Biochemist: The target is a nuclear transport factor 2 family protein from Actinomycetes.

Its sequence is: MSYADLIHRFIDAINDTDAVRRRATIEEILTPDCTYTDPEIAVEGHDALDRAFAALQQRIPPGFRFGLTAPVDAHHHQARFFWRFGDPEAGTPAATGSDVAVFADGRIRHLYAFFDAANS

The starting minibinder, 89 residues long, is: RRRYPIIILPPEKVEDFLLNSIDQGEYRIDSVTEDSFVLRVLETGETVTVDMSGLSEEDKENAREILEFGLLVRVYALFLGKFVLYAEA

In silico complex, binder last:
């Protein structure tokens, strides 16, 4: 699975409302010692990440989704990607941002997320 | 195709009353002017006027649609202090 494929699967997992499928995807694509950090949370491991994604699904409007806005930019053992969040049918996203991912053992090990503050 | 009217409120457009009322669940829009709309909490009947000057034309049109069709509004707290008013047809 390429690094870009791993990032696409990660986006699928954060968008997935099926808890069993989401957890299985998390375990497949992220290392057991994975970390995720954004301006609001910092979590470590599969359990904490899965709980964070579940909590997100409980607080967002139905049908709001993350989507990649450009091809994944990967080299060596890292990648950068850009995303929008909101109703896919709306012209204006509710938020945009970017992440850096660090890979180990064919999986995502670390994710560092930044939300765009201006006008989003 | 399903399209749900939404209004995205940045933190500077959110009144203290609306922040205190989010847990009360369901809302309607009672009126819309050129630069504001009145949001009513269904459970309590309390109202707040939301300034929509500077919001997108899409957001303003969505406010008018919500009023016209009497749609039920739910409010969601999002990232960076934003709120989404979400109306389900």
């Amino acid at each position: 699975m390429s690094y870009a494929d791993l990032i696409h699967r990660f986006i699928d997992a954060i968008n997935d409302t099926d808890a069993v499928r989401r957890r299985a995807t998390i375990e497949e694509i992220l290392t057991p010692d994975c970390t995720y950090t954004d301006p609001e949370i910092a979590v470590e491991g599969h359990d904490a990440l899965d709980r964070a994604f579940a909590a997100l699904q409980q607080r967002i409007p139905p049908g709001f989704r993350f989507g990649l806005t450009a091809p994944v930019d990967a080299h060596h053992h890292q990648a950068r990607f850009f995303w929008r969040f909101g109703d896919p049918e709306a012209g204006t996203p509710a938020a945009t941002g970017s992440d850096v991912a660090v890979f180990a053992d064919g999986r995502i090990r670390h994710l560092y997320a930044f939300f765009d503050a201006a006008n989003s | 195709r399903r399209r749900y009217p939404i209004i995205i409120l940045p933190p500077e457009k959110v009144e203290d009353f609306l922040l205190n009322s989010i847990d009360q669940g369901e809302y309607r829009i009672d009126s819309v002017t050129e630069d504001s709309f009145v949001l009513r909490v269904l459970e309590t009947g309390e109202t707040v006027t939301v300034d929509m000057s500077g919001l997108s034309e899409e957001d303003k049109e969505n406010a008018r649609e919500i009023l016209e069709f009497g749609l039920l509004v739910r409010v969601y707290a999002l990232f960076l202090g934003k709120f989404v008013l979400y109306a389900e047809a």

What is the site like?

Structural biologist: It includes the target's helical Arg59, a loop from Ile60 to Phe64, strand residues Phe85, Ala94, Ala95 and Phe115, and another loop around Asp87 to Thr92. All the structures and binding outcomes here are predicted, not measured. Each step mutates the working design, meaning the best binder so far.

Biochemist: The binder's Ile6, in strand 1, rests against target Phe64. Is I6L likely to strengthen binding?

Structural biologist: No, it is predicted to be about neutral, so Ile6 stays. Leucine still meets Phe64, with small contact gains and losses elsewhere. These similarly sized hydrophobic side chains seem interchangeable here.

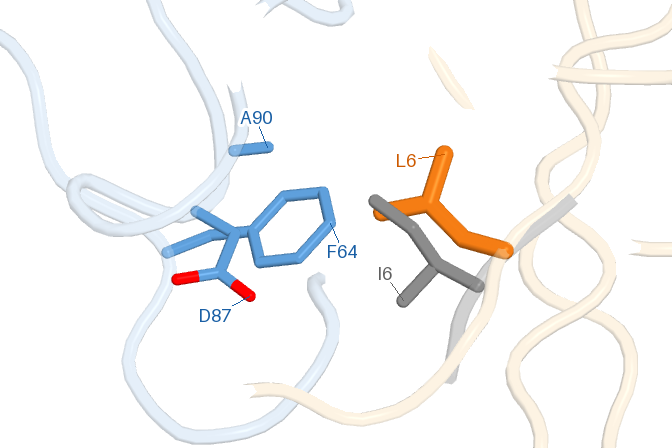
I6L is shown with the old side chain gray, the new one orange, and target Phe64, Asp87 and Ala90 blue. Dashes in these pictures mark polar contacts in a single prediction; only those that persist from model to model count as bonds in the text.

Biochemist: Binder Lys82, in strand 6, hydrogen-bonds to the backbone of target Ala94. Does K82T hurt or help?

Structural biologist: It helps in the prediction and enters the working design. Threonine only grazes target Ala94 and Ala118, while binder Phe79 gains contact with target Ala95. Perhaps better packing nearby outweighs the lost hydrogen bond.

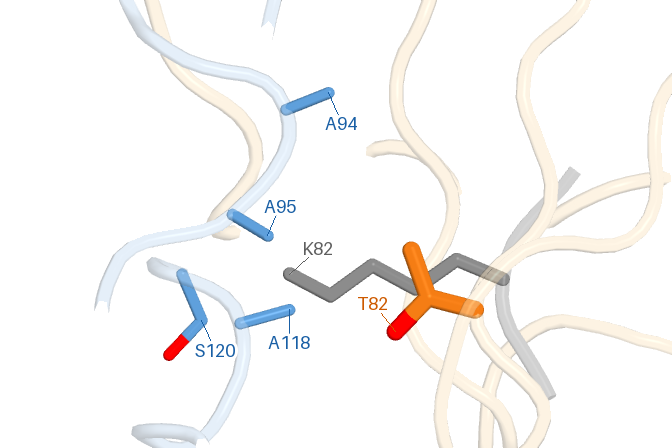
K82T is shown near target Ala94, Ala95, Ala118 and Ser120.

Biochemist: Binder Arg3, in strand 1, skims target Asp87, Glu89 and Ala90. Binder Ala77, in strand 5, hydrogen-bonds through its backbone to target Arg59. R3K with A77W: keep or toss?

Structural biologist: Toss; predicted binding worsens. Lys3 brushes only Asp87, and Trp77 retains the backbone bond. Lysine's shorter reach or tryptophan's bulk could be responsible, but the contacts don't settle it.

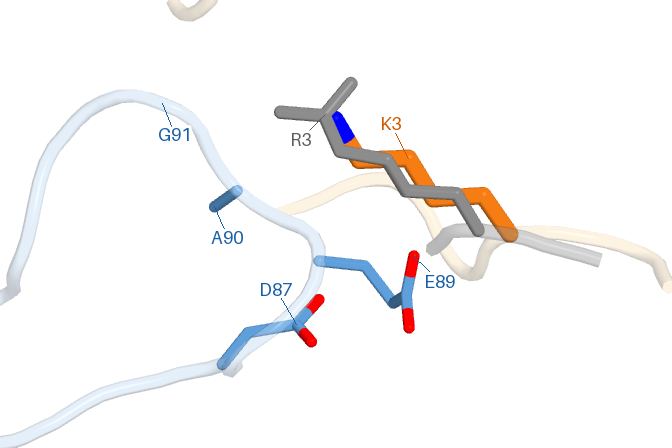
R3K is shown near target Asp87, Glu89, Ala90 and Gly91.

Biochemist: Binder Ile8, in strand 1, lies against target Thr92 and Ala94, while binder Glu58, in helix 2, hydrogen-bonds to that threonine. Is I8Y with E58F likely to strengthen binding?

Structural biologist: No, the pair is expected to weaken it. Tyr8 lies along target Thr92, Pro93 and Ala94 and bonds to the Thr92 backbone, but Phe58 makes no lasting contact. Losing glutamate's hydrogen bonds may cost more than tyrosine adds.

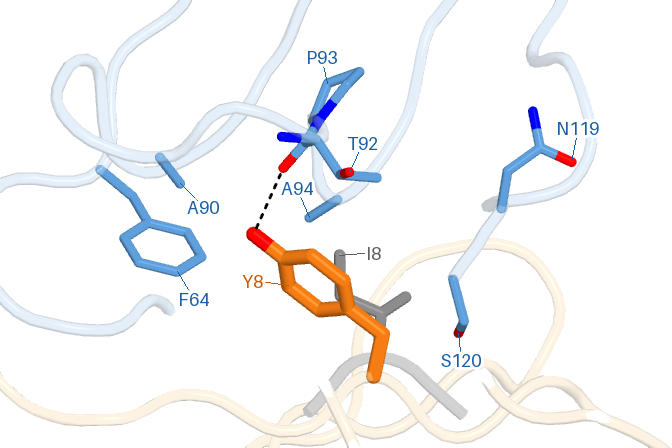
I8Y is shown with target residues including Thr92, Pro93 and Ala94.

Biochemist: The binder's loop residue Leu55 grazes target Ser120, and its Thr82 grazes target Ala94 and Ala118. Say whether L55V with T82M hurts or helps.

Structural biologist: It hurts predicted binding badly. No reliable bound arrangement emerges, so there are no new contacts to interpret, and neither mutation can be singled out.

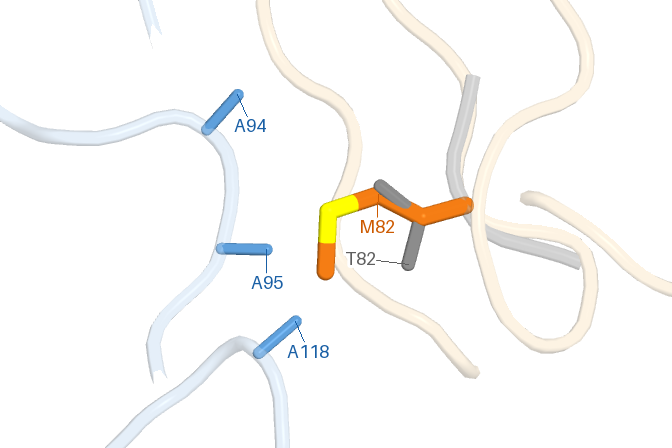
T82M is shown near target Ala94, Ala95 and Ala118.

Biochemist: In binder strand 5, Tyr76 covers target Ile60 and Pro61, and Phe79 nestles among target Leu56, Phe66, Phe85, Ala95 and Phe115. Y76R with F79D: keep or toss?

Structural biologist: Toss; computed binding is far worse, and the binder cannot be placed with confidence. Both mutations put charges where aromatic rings meet hydrophobic surface. Stripping water from those charges is probably costly, though their separate effects are unknown.

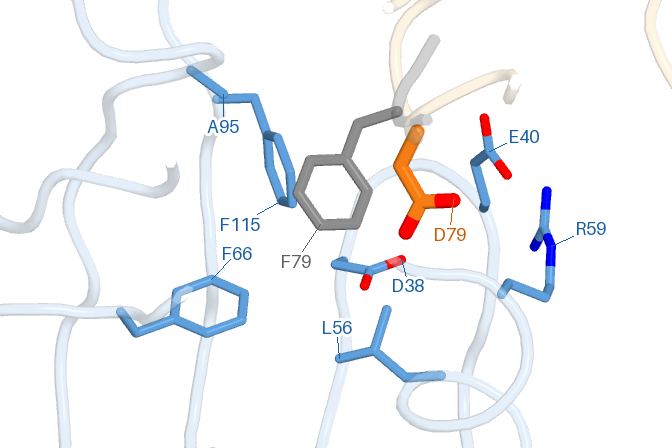
F79D is shown with target residues including Leu56, Phe66 and Phe115.

Biochemist: Binder Gln24, in helix 1, has no consistent contact with the target. Is Q24F likely to strengthen binding?

Structural biologist: No, the prediction is roughly neutral, and Gln24 stays. Phenylalanine finds no partner either, so added hydrophobic surface seems to offer nothing this far from the interface.

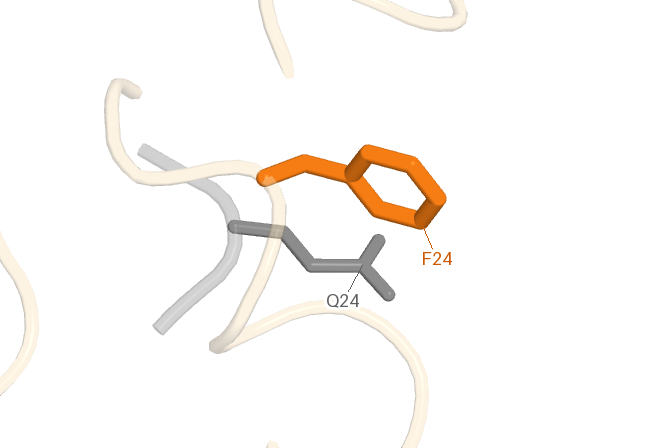
Q24F is shown with no target residue close enough to draw.

Biochemist: Binder Val84, in strand 6, sits against target Pro61 and Phe64. Does V84D hurt or help?

Structural biologist: It hurts greatly in the prediction, leaving no convincing complex. This single mutation implicates position 84 directly. A carboxylate is probably a poor match for the nonpolar rings that valine touches.

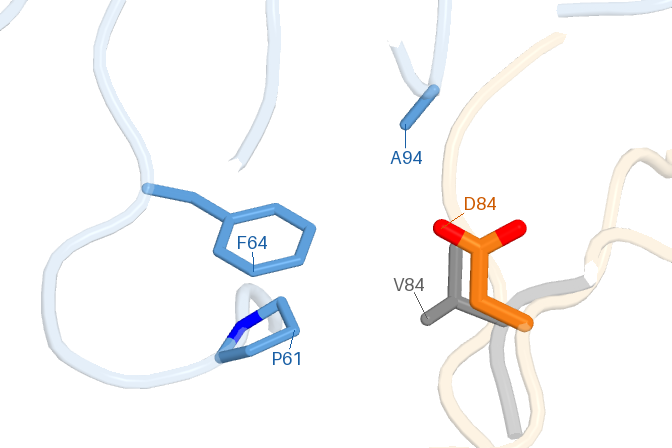
V84D is shown near target Pro61, Phe64 and Ala94.

Biochemist: In a binder loop, Gly54 has no stable target contact and Leu55 just reaches target Ser120. G54V with L55Q: keep or toss?

Structural biologist: Toss; modelled binding worsens. Neither new residue engages the target, so the contacts explain little. Replacing flexible glycine with branched valine might strain the loop, but the leucine change could matter too.

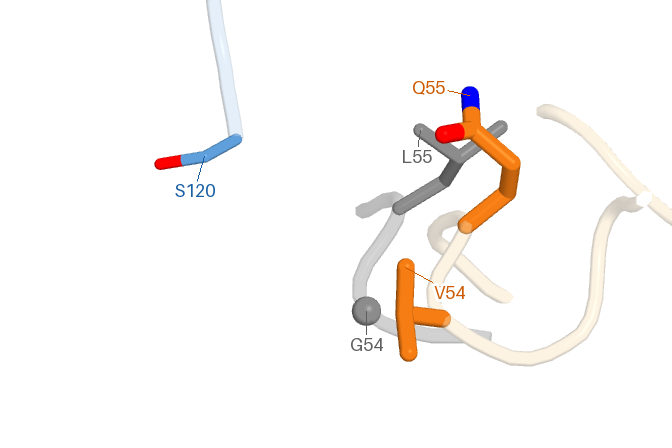
G54V and L55Q are shown with target Ser120.

Biochemist: Binder Ala77 has its backbone bond to target Arg59, and binder Tyr86, in strand 6, leans on target Pro61, Pro62 and Phe64. Is A77P with Y86Q likely to strengthen binding?

Structural biologist: Yes, that is the prediction, and both join the working design. Pro77 only brushes Arg59, while Gln86 hydrogen-bonds to the Pro62 backbone. Binder Tyr76 gains contact with target Pro62, and binder Phe79 loses target Ala95. Glutamine's amide may suit the loop's exposed backbone, or proline may stiffen the binder usefully; this step cannot separate them.

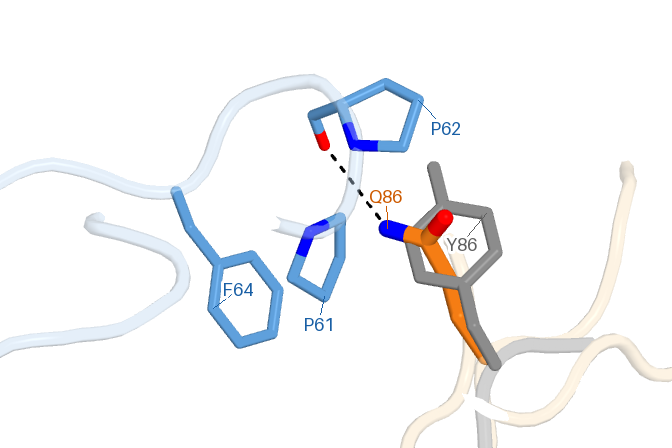
Y86Q is shown near target Pro61, Pro62 and Phe64.

Biochemist: The binder's loop residue Pro10 touches target Asn119, and its Phe79 meets target Leu56, Phe66, Phe85 and Phe115. Say whether P10Y with F79I hurts or helps.

Structural biologist: It hurts, with a large predicted loss. Tyr10 touches target Ala118 instead. Ile79 meets target Glu40 and Phe115 but loses the other hydrophobic partners. Isoleucine may fill this pocket less well than an aromatic ring, although Tyr10 may share the blame.

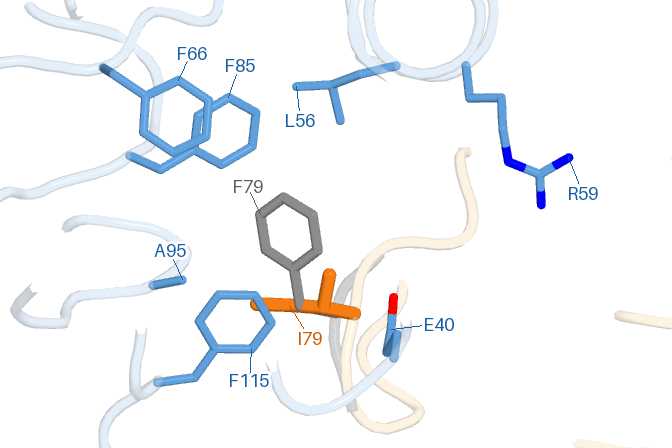
F79I is shown with target residues including Glu40, Phe66, Phe85 and Phe115.

Biochemist: Binder Leu78, in strand 5, contacts target Ile60 and Phe85, and its backbone bonds to target Arg59. L78D: keep or toss?

Structural biologist: Toss; predicted binding falls sharply, with no dependable placement of the binder. Even with Arg59 nearby, a short, charged aspartate apparently cannot replace leucine against that hydrophobic surface.

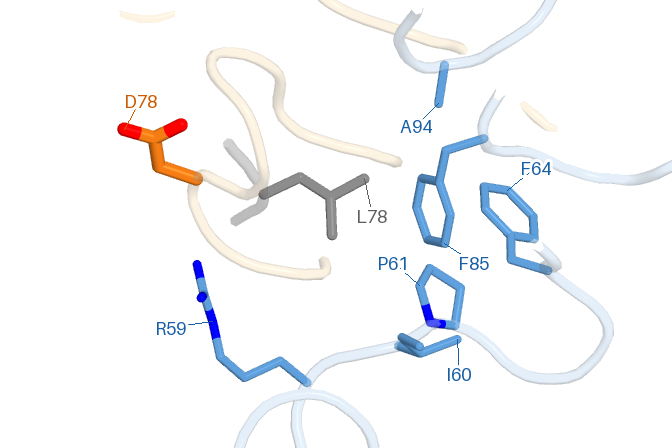
L78D is shown with target residues including Arg59, Ile60 and Phe85.

Biochemist: Binder Arg3 now grazes target Glu89. Binder Glu58 rests on target Ala90 and bonds to the backbone of target Gly91 and Thr92. Is R3E with E58D likely to strengthen binding?

Structural biologist: No, it is expected to weaken it severely. Neither new residue holds a contact, and binder Ile8 loses Thr92. Aspartate keeps the charge but may be too short to reach the loop, while Glu3 could be repelled by Glu89. Either or both could explain the loss.

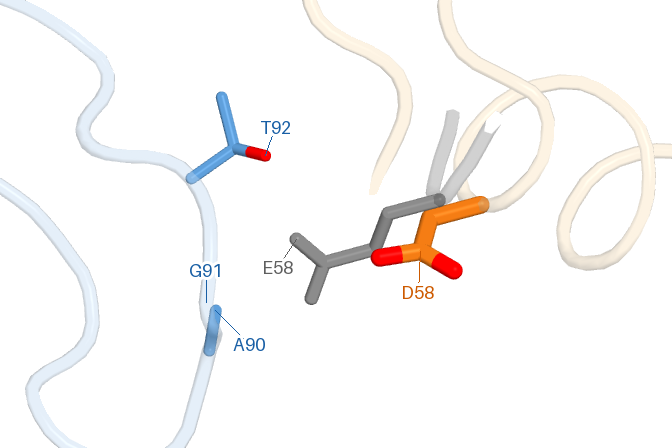
E58D is shown near target Ala90, Gly91 and Thr92.

Biochemist: Return to binder Pro10, beside target Asn119, and binder Phe79, in its hydrophobic pocket. Does P10F with F79I hurt or help?

Structural biologist: It hurts modelled binding greatly. Phe10 meets target Ala118, and Ile79 again meets target Glu40 and Phe115. Binder Leu78 also loses target Arg59 and Ile60, and binder Ile8 loses target Thr92. F79I is a plausible cause, but both steps containing it also replace Pro10 with an aromatic residue, so it is not isolated.

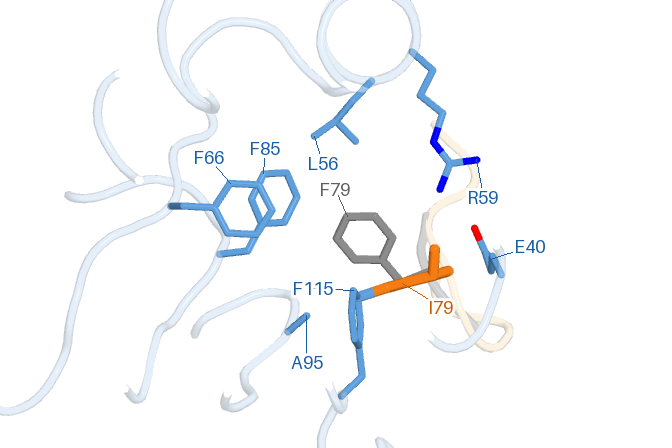
F79I is shown with target residues including Leu56, Arg59, Phe85 and Phe115.

Biochemist: Binder Ile8 lies against target Thr92 and Ala94. I8L: keep or toss?

Structural biologist: Toss; computed binding worsens. Leucine keeps the same partners, though binder Leu78 loses target Ile60. The local contacts don't explain the result. Isoleucine's branching near the backbone may support the strand better.

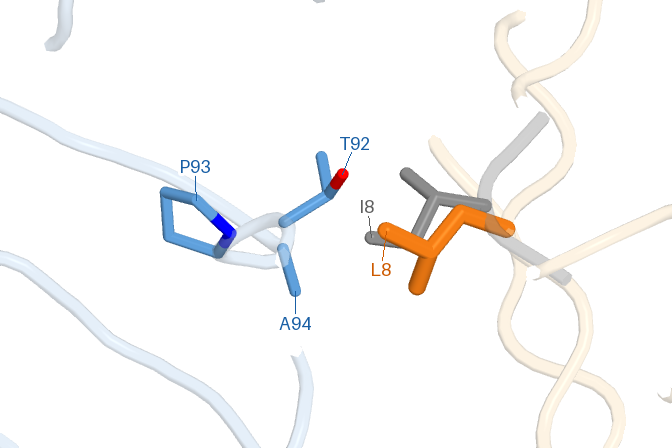
I8L is shown near target Thr92, Pro93 and Ala94.

Biochemist: Binder Tyr4, in strand 1, makes only glancing contact with target Asp87. Is Y4M likely to strengthen binding?

Structural biologist: No, it is predicted to weaken it. Methionine has no persistent target contact. So faint a lost contact is a thin explanation; the ring might also help position the strand.

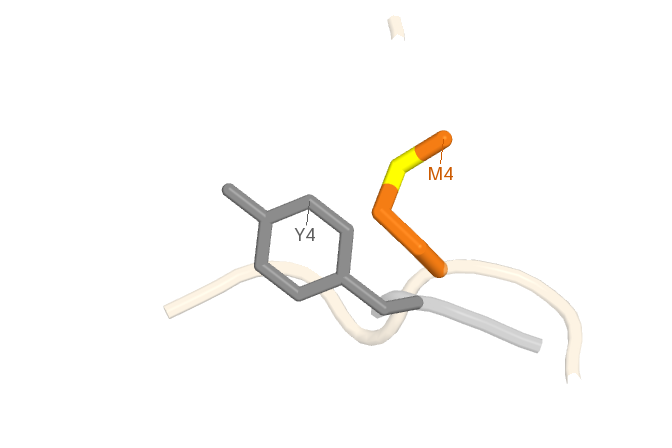
Y4M is shown with no target residue near enough to draw.

Biochemist: Binder Pro5, in strand 1, has no regular target partner, and binder Thr82 skims target Ala94 and Ala118. Say whether P5N with T82K hurts or helps.

Structural biologist: It helps predicted binding, and both enter the working design. Asn5 lies against target Phe64 and hydrogen-bonds to target Asp87, while Lys82 regains its bond to the target's Ala94 backbone. Strand 1 seems to shift: binder Arg3 meets target Pro62 and binder Ile7 meets Ala94, as binder Ile6 and Ile8 lose their packing. Removing proline may permit that shift. Since replacing Lys82 is favorable in the earlier step, its value may depend on context, or Asn5 may supply the gain.

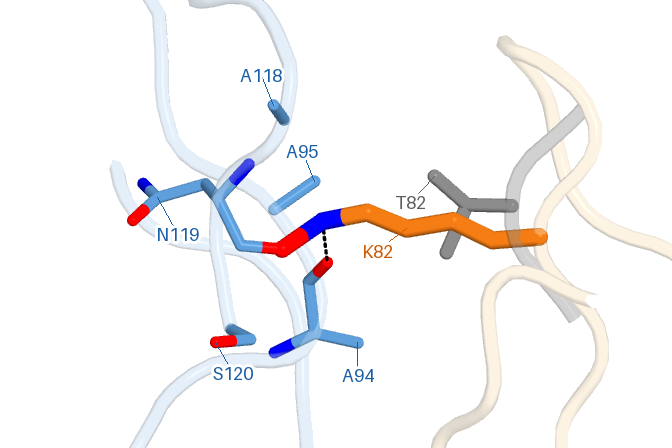
T82K is shown with target residues including Ala94, Ala95 and Ala118.

Biochemist: Binder Asn5 now touches target Phe64 and bonds to target Asp87. N5I: keep or toss?

Structural biologist: Toss; predicted binding is far worse. Ile5 holds neither partner, and binder Arg3, Ile7 and Glu58 lose their packing against target Pro62, Ala94 and Ala90, respectively. Merely lacking proline is therefore not enough. Asparagine's amide probably anchors this arrangement through a hydrogen bond that isoleucine's side chain cannot make.

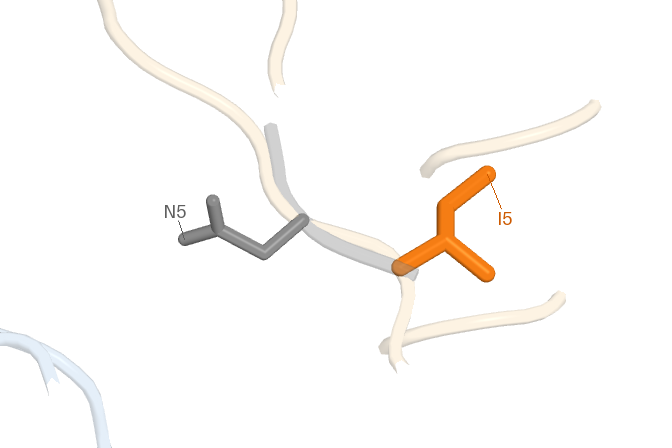
N5I is shown with the old binder laid onto the new pose and no target residue close enough to draw.

Biochemist: Which design comes out best overall?

Structural biologist: The working design after P5N with T82K. It is predicted to bind far better than the start, with a confidently modelled interface. Position 82 is back to lysine, so the net mutations are P5N, A77P and Y86Q.

Its sequence is: RRRYNIIILPPEKVEDFLLNSIDQGEYRIDSVTEDSFVLRVLETGETVTVDMSGLSEEDKENAREILEFGLLVRVYPLFLGKFVLQAEA

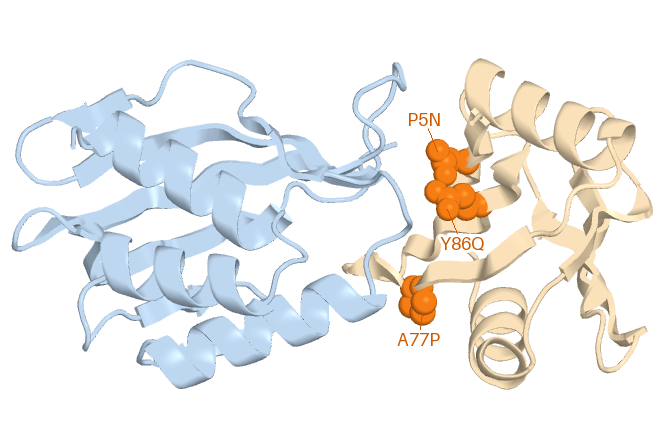
The whole final complex is shown with the target pale blue, the binder pale orange, and side chains that differ from the start as orange spheres.

Biochemist: What does this target want from a binder?

Structural biologist: The predictions favor a hydrophobic center on and between binder strands 5 and 6. Aromatic Tyr76 covers target Ile60, Pro61 and Pro62. Aliphatic Leu78 meets target Pro61 and Phe85, and Val84 meets target Pro61 and Phe64. The Phe79 ring reaches target Glu40, Phe85 and Phe115, with binder Leu80 also against Phe115.

Around that center, they favor polar side chains with the reach to form hydrogen bonds. Binder Asn5, paired with target Asp87, has the most direct support. Binder Glu58, Gln86 and Lys82 bond to the target backbone at Gly91, Pro62 and Ala94, respectively, although threonine also serves at 82 in an earlier design.

They argue most clearly against aspartate at binder positions 78 and 84 and isoleucine at 5. Paired mutations also caution against charges at 76 and 79, a smaller side chain at 79, aromatics at 10, and shortening Glu58. Even mild changes at Tyr4 and Ile8 lower predicted binding, so strand 1 deserves care as well.